User: A loop tryptophan marks the binding site on my target, a VWFA domain-containing protein from Bdelloidea.

Target: MTTSIDIAVCLDRSSSIAFYFKQIRLSLRSILNRALSCHQSDVRMALIEFQSHSHHWRTNIHPFTSSGDEFHEWIDAIEIENGNFNENKGIVDALGATLTLDWRPNVSHTYLYF

Starting minibinder: DDFNFDPSNGNTQIVIIIFTPDDDGDLVIVIIIFTIDKNGDVVDVTVIIFTVDVDDGRITRRRFRFLYRRRRRRRQ

How do they meet?

Expert: The binder's first strand pairs with the target's backbone from Ser4 to Asp12, its side chains reaching nearby helices and target Trp103. All structures and binding outcomes here are computed, not measured. Each binder mutant is compared with the baseline, the best design so far.

User: Does the binder stick better with asparagine in place of Pro7, glutamate in place of Asp22 and arginine in place of Leu27? Pro7 touches target Cys38, Leu27 target Tyr20 and Ile24, and Asp22 nothing consistently.

Expert: No, predicted binding is worse. The mutant cannot be placed reliably, so contacts offer no explanation.

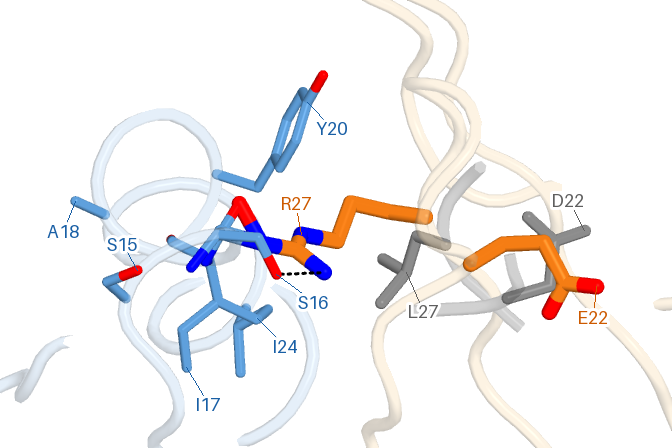
Arginine in place of Leu27 and glutamate in place of Asp22 (old gray, new orange), near target Tyr20 and Ile24 (blue). Dashes in these pictures mark polar contacts in a single prediction; a bond that most other predictions lack is treated as absent in the text.

User: With tyrosine in place of Val54, a loop residue against target Phe19, how does binding compare?

Expert: It is predicted to be far better, making this the baseline. Tyr54 still meets target Phe19, probably covering that ring more fully, and the first strand gains contacts with target Val9 and Trp103.

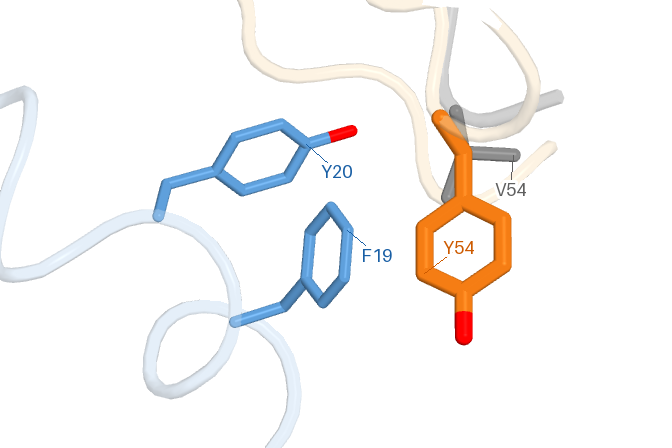
Tyrosine in place of Val54, near target Phe19 and Tyr20.

User: Assume tyrosine in place of Gln13, which touches target Ile5, and proline in place of Arg69, which has no steady contact. Does binding drop?

Expert: No, it is predicted to stay level, and neither is kept. Tyr13 preserves the strand pairing and adds target Thr3, to little apparent effect.

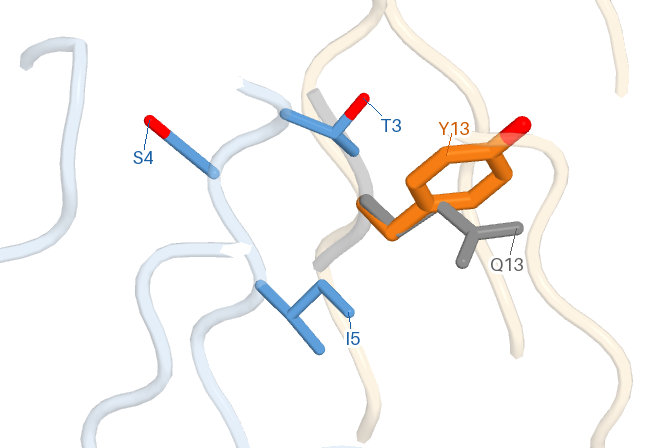
Tyrosine in place of Gln13, near target Thr3 and Ile5.

User: Do valine in place of Phe5, leucine in place of Arg69 and tryptophan in place of Arg71 help? Among these loop residues, Phe5 meets target Ile5, Ile31, Arg34 and Ala35, and Arg71 target Tyr111.

Expert: No, predicted binding is far worse. Val5 retains only target Ile5, the other two sit free, and binder Ile17 loses its packing. Lost hydrophobic contact may be responsible.

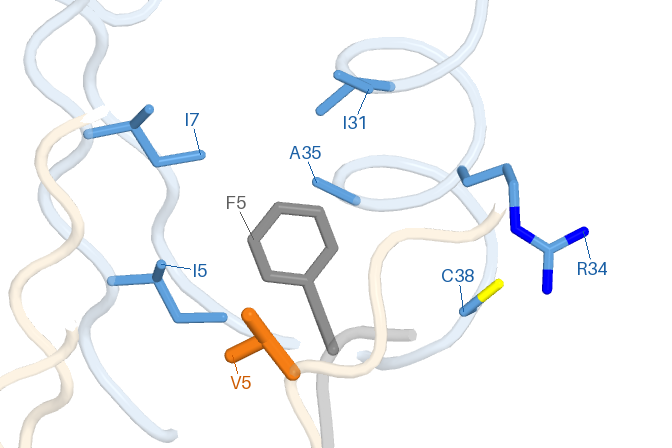
Valine in place of Phe5, near target Ile5, Ile31 and Arg34.

User: How does the binder fare with asparagine in place of Asp2, which forms a salt bridge with target Arg34?

Expert: Comparably, in the prediction, so the baseline stays. The bridge disappears, suggesting this loop charge contributes little.

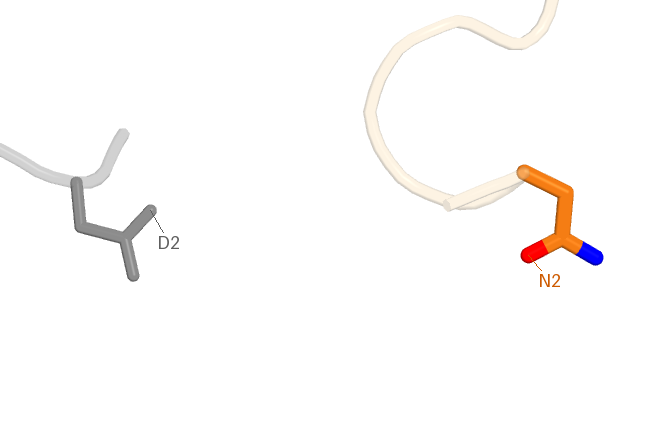
Asparagine in place of Asp2, with the old binder overlaid on the new pose and no target residue close enough to draw.

User: Suppose phenylalanine in place of Pro7, tyrosine in place of Gln13 and valine in place of Pro21. Pro7 touches target Thr3, Ile5 and Cys38; Gln13 target Ile5; and Pro21 target Asp12, Ser16 and Ile17. Does binding fall?

Expert: No, it is predicted to rise, and all three join the baseline. Phe7 meets target Ile5 and Cys38, Tyr13 adds target Thr3, and Val21 trades target Asp12 for Tyr20. Since Tyr13 seemed neutral earlier, the proline replacements are likelier contributors.

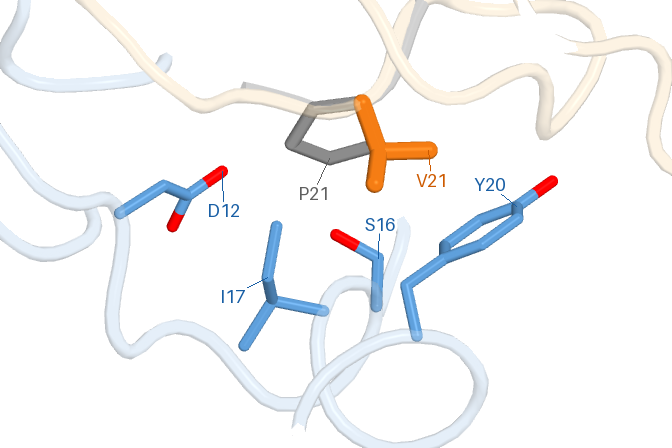
Valine in place of Pro21, near target Ser16, Ile17 and Tyr20.

User: Does phenylalanine in place of Tyr13, against target Thr3 and Ile5, improve binding?

Expert: No, predicted binding stays roughly where it was, and tyrosine remains. Both contacts persist, so the hydroxyl looks dispensable.

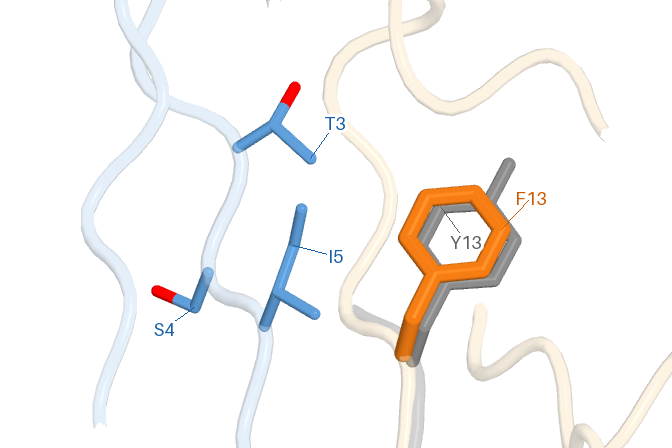
Phenylalanine in place of Tyr13, near target Thr3 and Ile5.

User: How does binding compare with histidine in place of Phe19, leucine in place of Phe34 and methionine in place of Val42? Binder Phe19 nestles against target Val9, Leu11, Ile24 and Leu28, Phe34 meets target Phe114, and Val42 lacks a steady partner.

Expert: It is predicted to be far worse. His19 loses target Val9 and Leu11, Leu34 loses contact, and Met42 only grazes target Tyr111. A polar ring plausibly suits that hydrophobic pocket poorly.

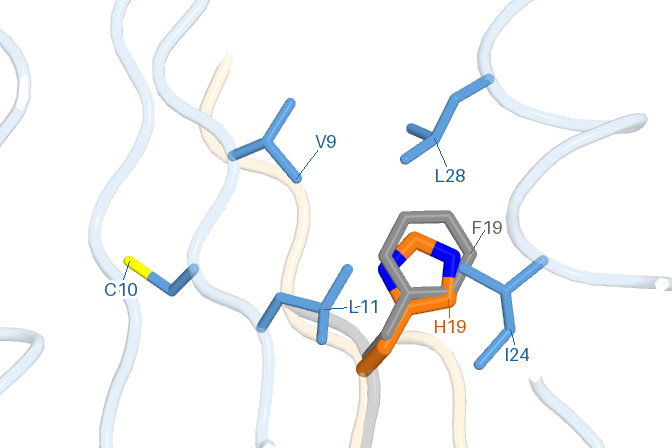
Histidine in place of binder Phe19, near target Val9, Leu11, Ile24 and Leu28.

User: Assume valine in place of Ile17 and asparagine in place of Asp26. Binder Ile17 touches target Ile7, Val9 and Ile31, while Asp26 brushes target Tyr20. Does binding drop?

Expert: No, it is predicted to rise, and both enter the baseline. Val17 gives up target Ile7, Asn26 still brushes target Tyr20, and binder Phe3 and Phe7 gain target Arg34. The smaller side chain may let the binder settle closer.

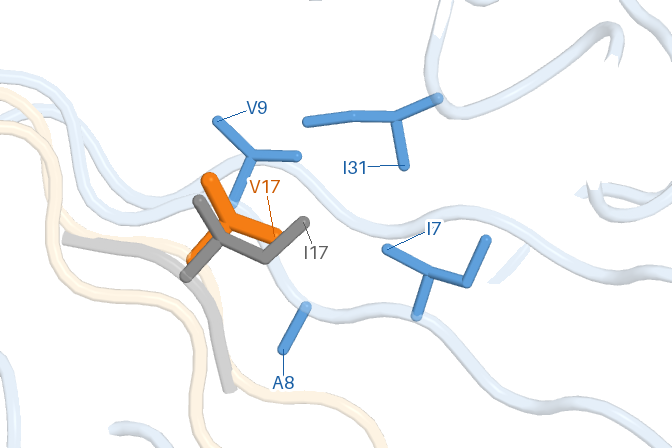
Valine in place of binder Ile17, near target Ile7, Val9 and Ile31.

User: Is binding better with isoleucine in place of Tyr13, glutamine in place of Gly40 and glutamate in place of Arg72? Tyr13 meets target Thr3 and Ile5, Gly40's backbone hydrogen-bonds to target Thr110, and Arg72 sits free.

Expert: No, it is predicted to worsen. Ile13 keeps those contacts, but Gln40 loses the hydrogen bond and binder Phe7 loses packing. The loop may need glycine's flexibility, though that is not isolated.

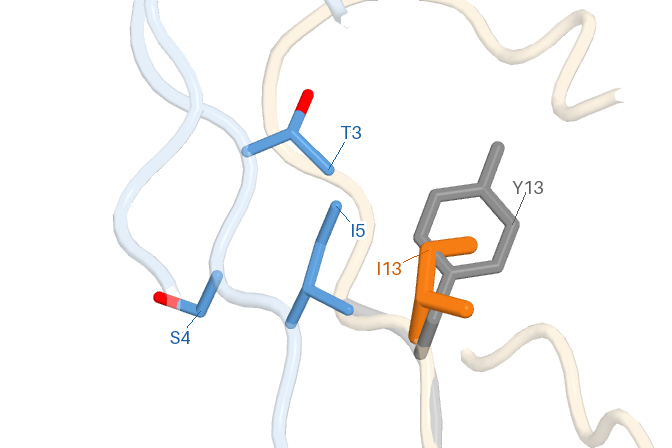
Isoleucine in place of Tyr13, near target Thr3 and Ile5.

User: How do isoleucine in place of Val17, alanine in place of Val21 and serine in place of Asp53 compare? Val17 touches target Val9 and Ile31, Val21 target Ser16, Ile17 and Tyr20, and Asp53 skims that tyrosine.

Expert: The mutant is predicted to bind worse. Ala21 reaches only target Ser16, binder Ile17 trades target Val9 for Ile7, and packing against target Arg34 recedes. Alanine may be too short, isoleucine too bulky, or both.

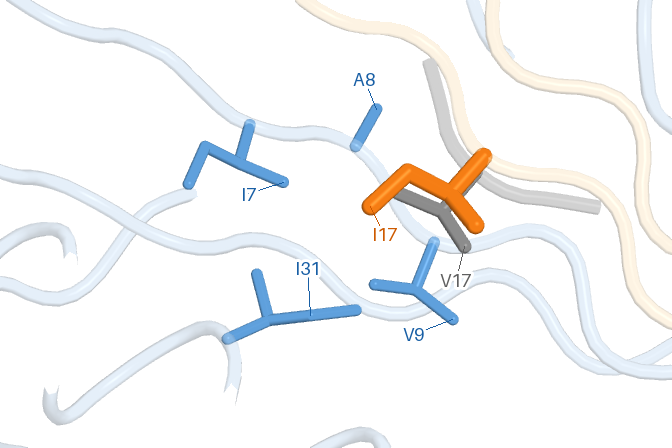
Isoleucine in place of Val17, near target Ile7, Val9 and Ile31.

User: Suppose leucine in place of Ile18, glutamine in place of Phe19 and phenylalanine in place of Tyr54. Ile18 meets target Ile91 and Leu95, binder Phe19 fills its pocket, and Tyr54 meets the target's own Phe19. Does binding fall?

Expert: Yes, it is predicted to fall sharply. The binder shifts, Leu18 trades target Leu95 for Phe50, and Phe54 keeps its partner. Gln19 retains only backbone bonds, making lost pocket packing a likely cause.

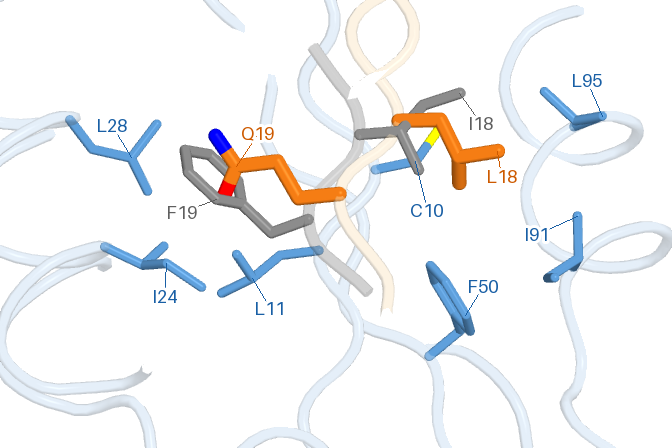
Glutamine in place of binder Phe19 and leucine in place of Ile18, near target Ile24, Leu28, Phe50 and Ile91.

User: Do leucine in place of Phe5 and isoleucine in place of Val15 help? Phe5's backbone now hydrogen-bonds to target Arg34, and Val15 touches target Ile7.

Expert: No, predicted binding is worse. Ile15 keeps its contacts, but Leu5 disengages and binder Phe3 and Phe7 lose target Arg34, suggesting a loosened N-terminal loop.

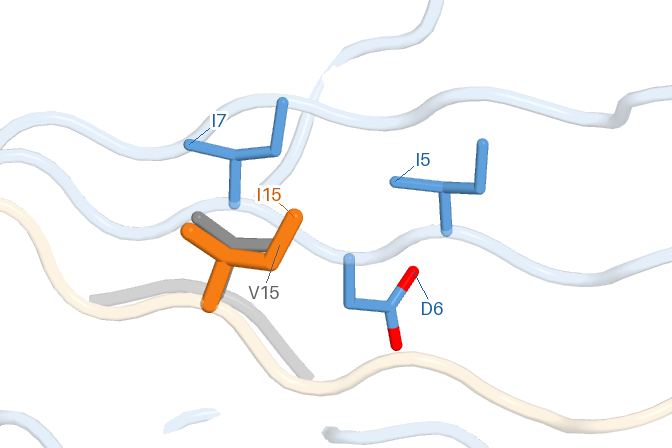
Isoleucine in place of Val15, near target Asp6 and Ile7.

User: How does valine in place of Ile16, which rests against target Trp103, compare?

Expert: Predicted binding is comparable, and isoleucine stays. Val16 only skims the tryptophan and its neighbors, so close packing seems unnecessary here.

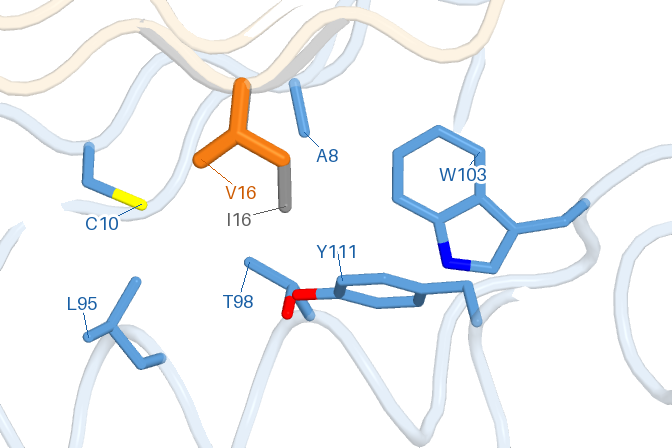
Valine in place of Ile16, near target Leu95 and Trp103.

User: Assume aspartate in place of Phe3, alanine in place of Asn4 and glutamine in place of Ile16. Phe3 meets target Ile31 and Arg34, Asn4 hydrogen-bonds to that arginine, and Ile16 meets target Trp103. Does binding drop?

Expert: Yes, it is predicted to drop. Asp3 and Ala4 lose contact, and Gln16 merely brushes a largely nonpolar patch. Either region could be responsible.

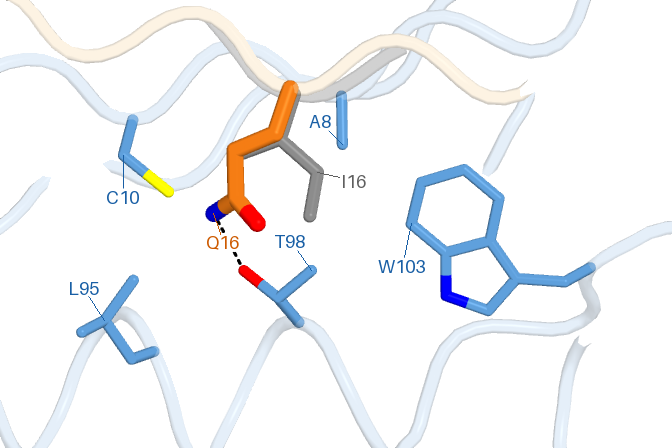
Glutamine in place of Ile16, near target Ala8, Leu95 and Trp103.

User: Does it stick better with glutamate in place of Asp6, isoleucine in place of Phe19 and valine in place of Ile59? Of these binder residues, only Phe19, in its pocket, makes steady contact.

Expert: No, predicted binding is about level, so none is kept. Ile19 still reaches target Leu11, Ile24 and Leu28, suggesting that hydrophobicity matters more than a ring.

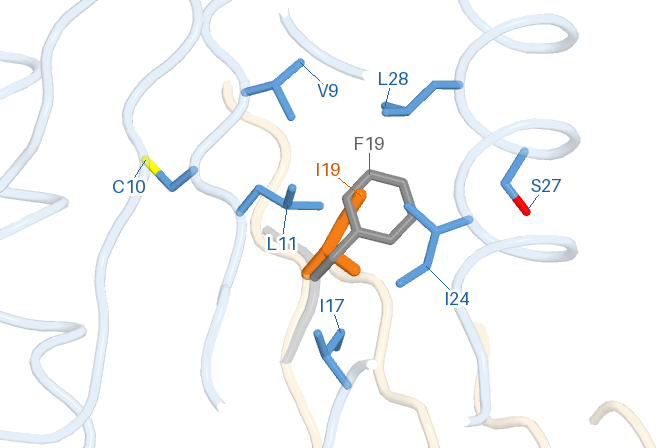
Isoleucine in place of binder Phe19, near target Leu11, Ile24 and Leu28.

User: With serine in place of Thr12, which touches target Ser4 and Pro105, how does binding compare?

Expert: It is predicted to be similar, and the baseline stands. Both contacts fade and binder Asn11 loses its backbone bond to target Ser4, so this end of the strand appears forgiving.

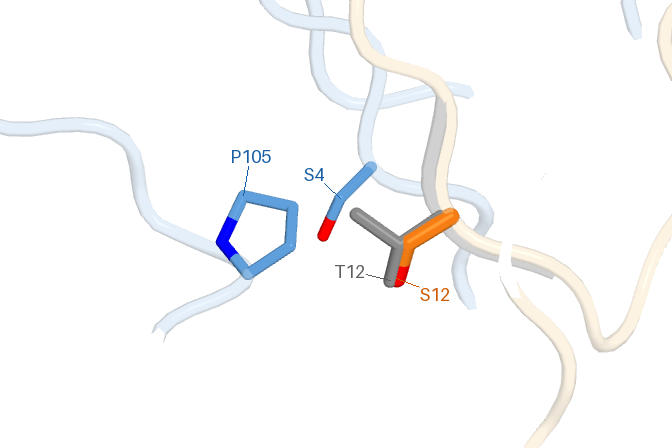
Serine in place of Thr12, near target Ser4 and Pro105.

User: Suppose tyrosine in place of Asn11, histidine in place of Phe19 and valine in place of Asn39. Asn11 pairs with target Ser4, binder Phe19 occupies its pocket, and Asn39 sits free. Does binding drop?

Expert: Yes, a large drop is predicted. Tyr11 loses the pairing, while His19 hydrogen-bonds to target Ser27 but loses target Val9. That bond may not repay burying a polar ring.

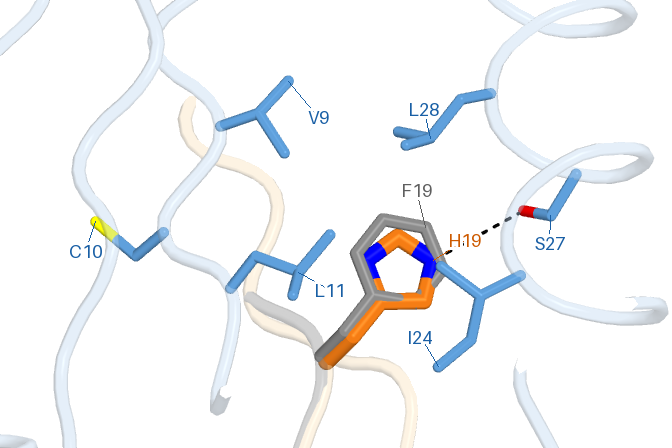
Histidine in place of binder Phe19, near target Val9, Ser27 and Leu28.

User: Which design comes out best?

Expert: The one carrying Phe7, Tyr13, Val17, Val21, Asn26 and Tyr54, predicted to bind far better than the start, with a confidently modelled interface.

Final design: DDFNFDFSNGNTYIVIVIFTVDDDGNLVIVIIIFTIDKNGDVVDVTVIIFTVDYDDGRITRRRFRFLYRRRRRRRQ

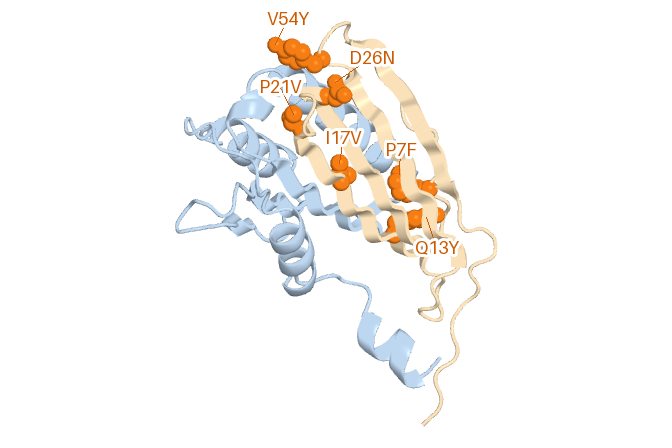
The final complex, with the target pale blue, the binder pale orange and side chains that differ from the start as orange spheres.

User: What does this target want from a binder?

Expert: The predictions favor a strand, binder positions 11 to 19, that pairs with the target's backbone and carries hydrophobic side chains on both faces. On one face, binder Ile14, Ile16 and Ile18 cover the patch around target Trp103 and Leu95. On the other, position 19 suits phenylalanine or isoleucine. Every mutant with histidine or glutamine there is predicted to bind far worse, though each carries other substitutions.

The clearest single gain is binder Tyr54 against target Phe19. Grouped substitutions also favor valine at binder positions 17 and 21, leucine at 27, and phenylalanines at 3, 5 and 7 beside the helix bearing target Arg34. Positions 2, 12, 13 and 16 tolerate conservative changes. The predictions argue against making the hydrophobic contacts polar or stripping the N-terminal loop of its rings.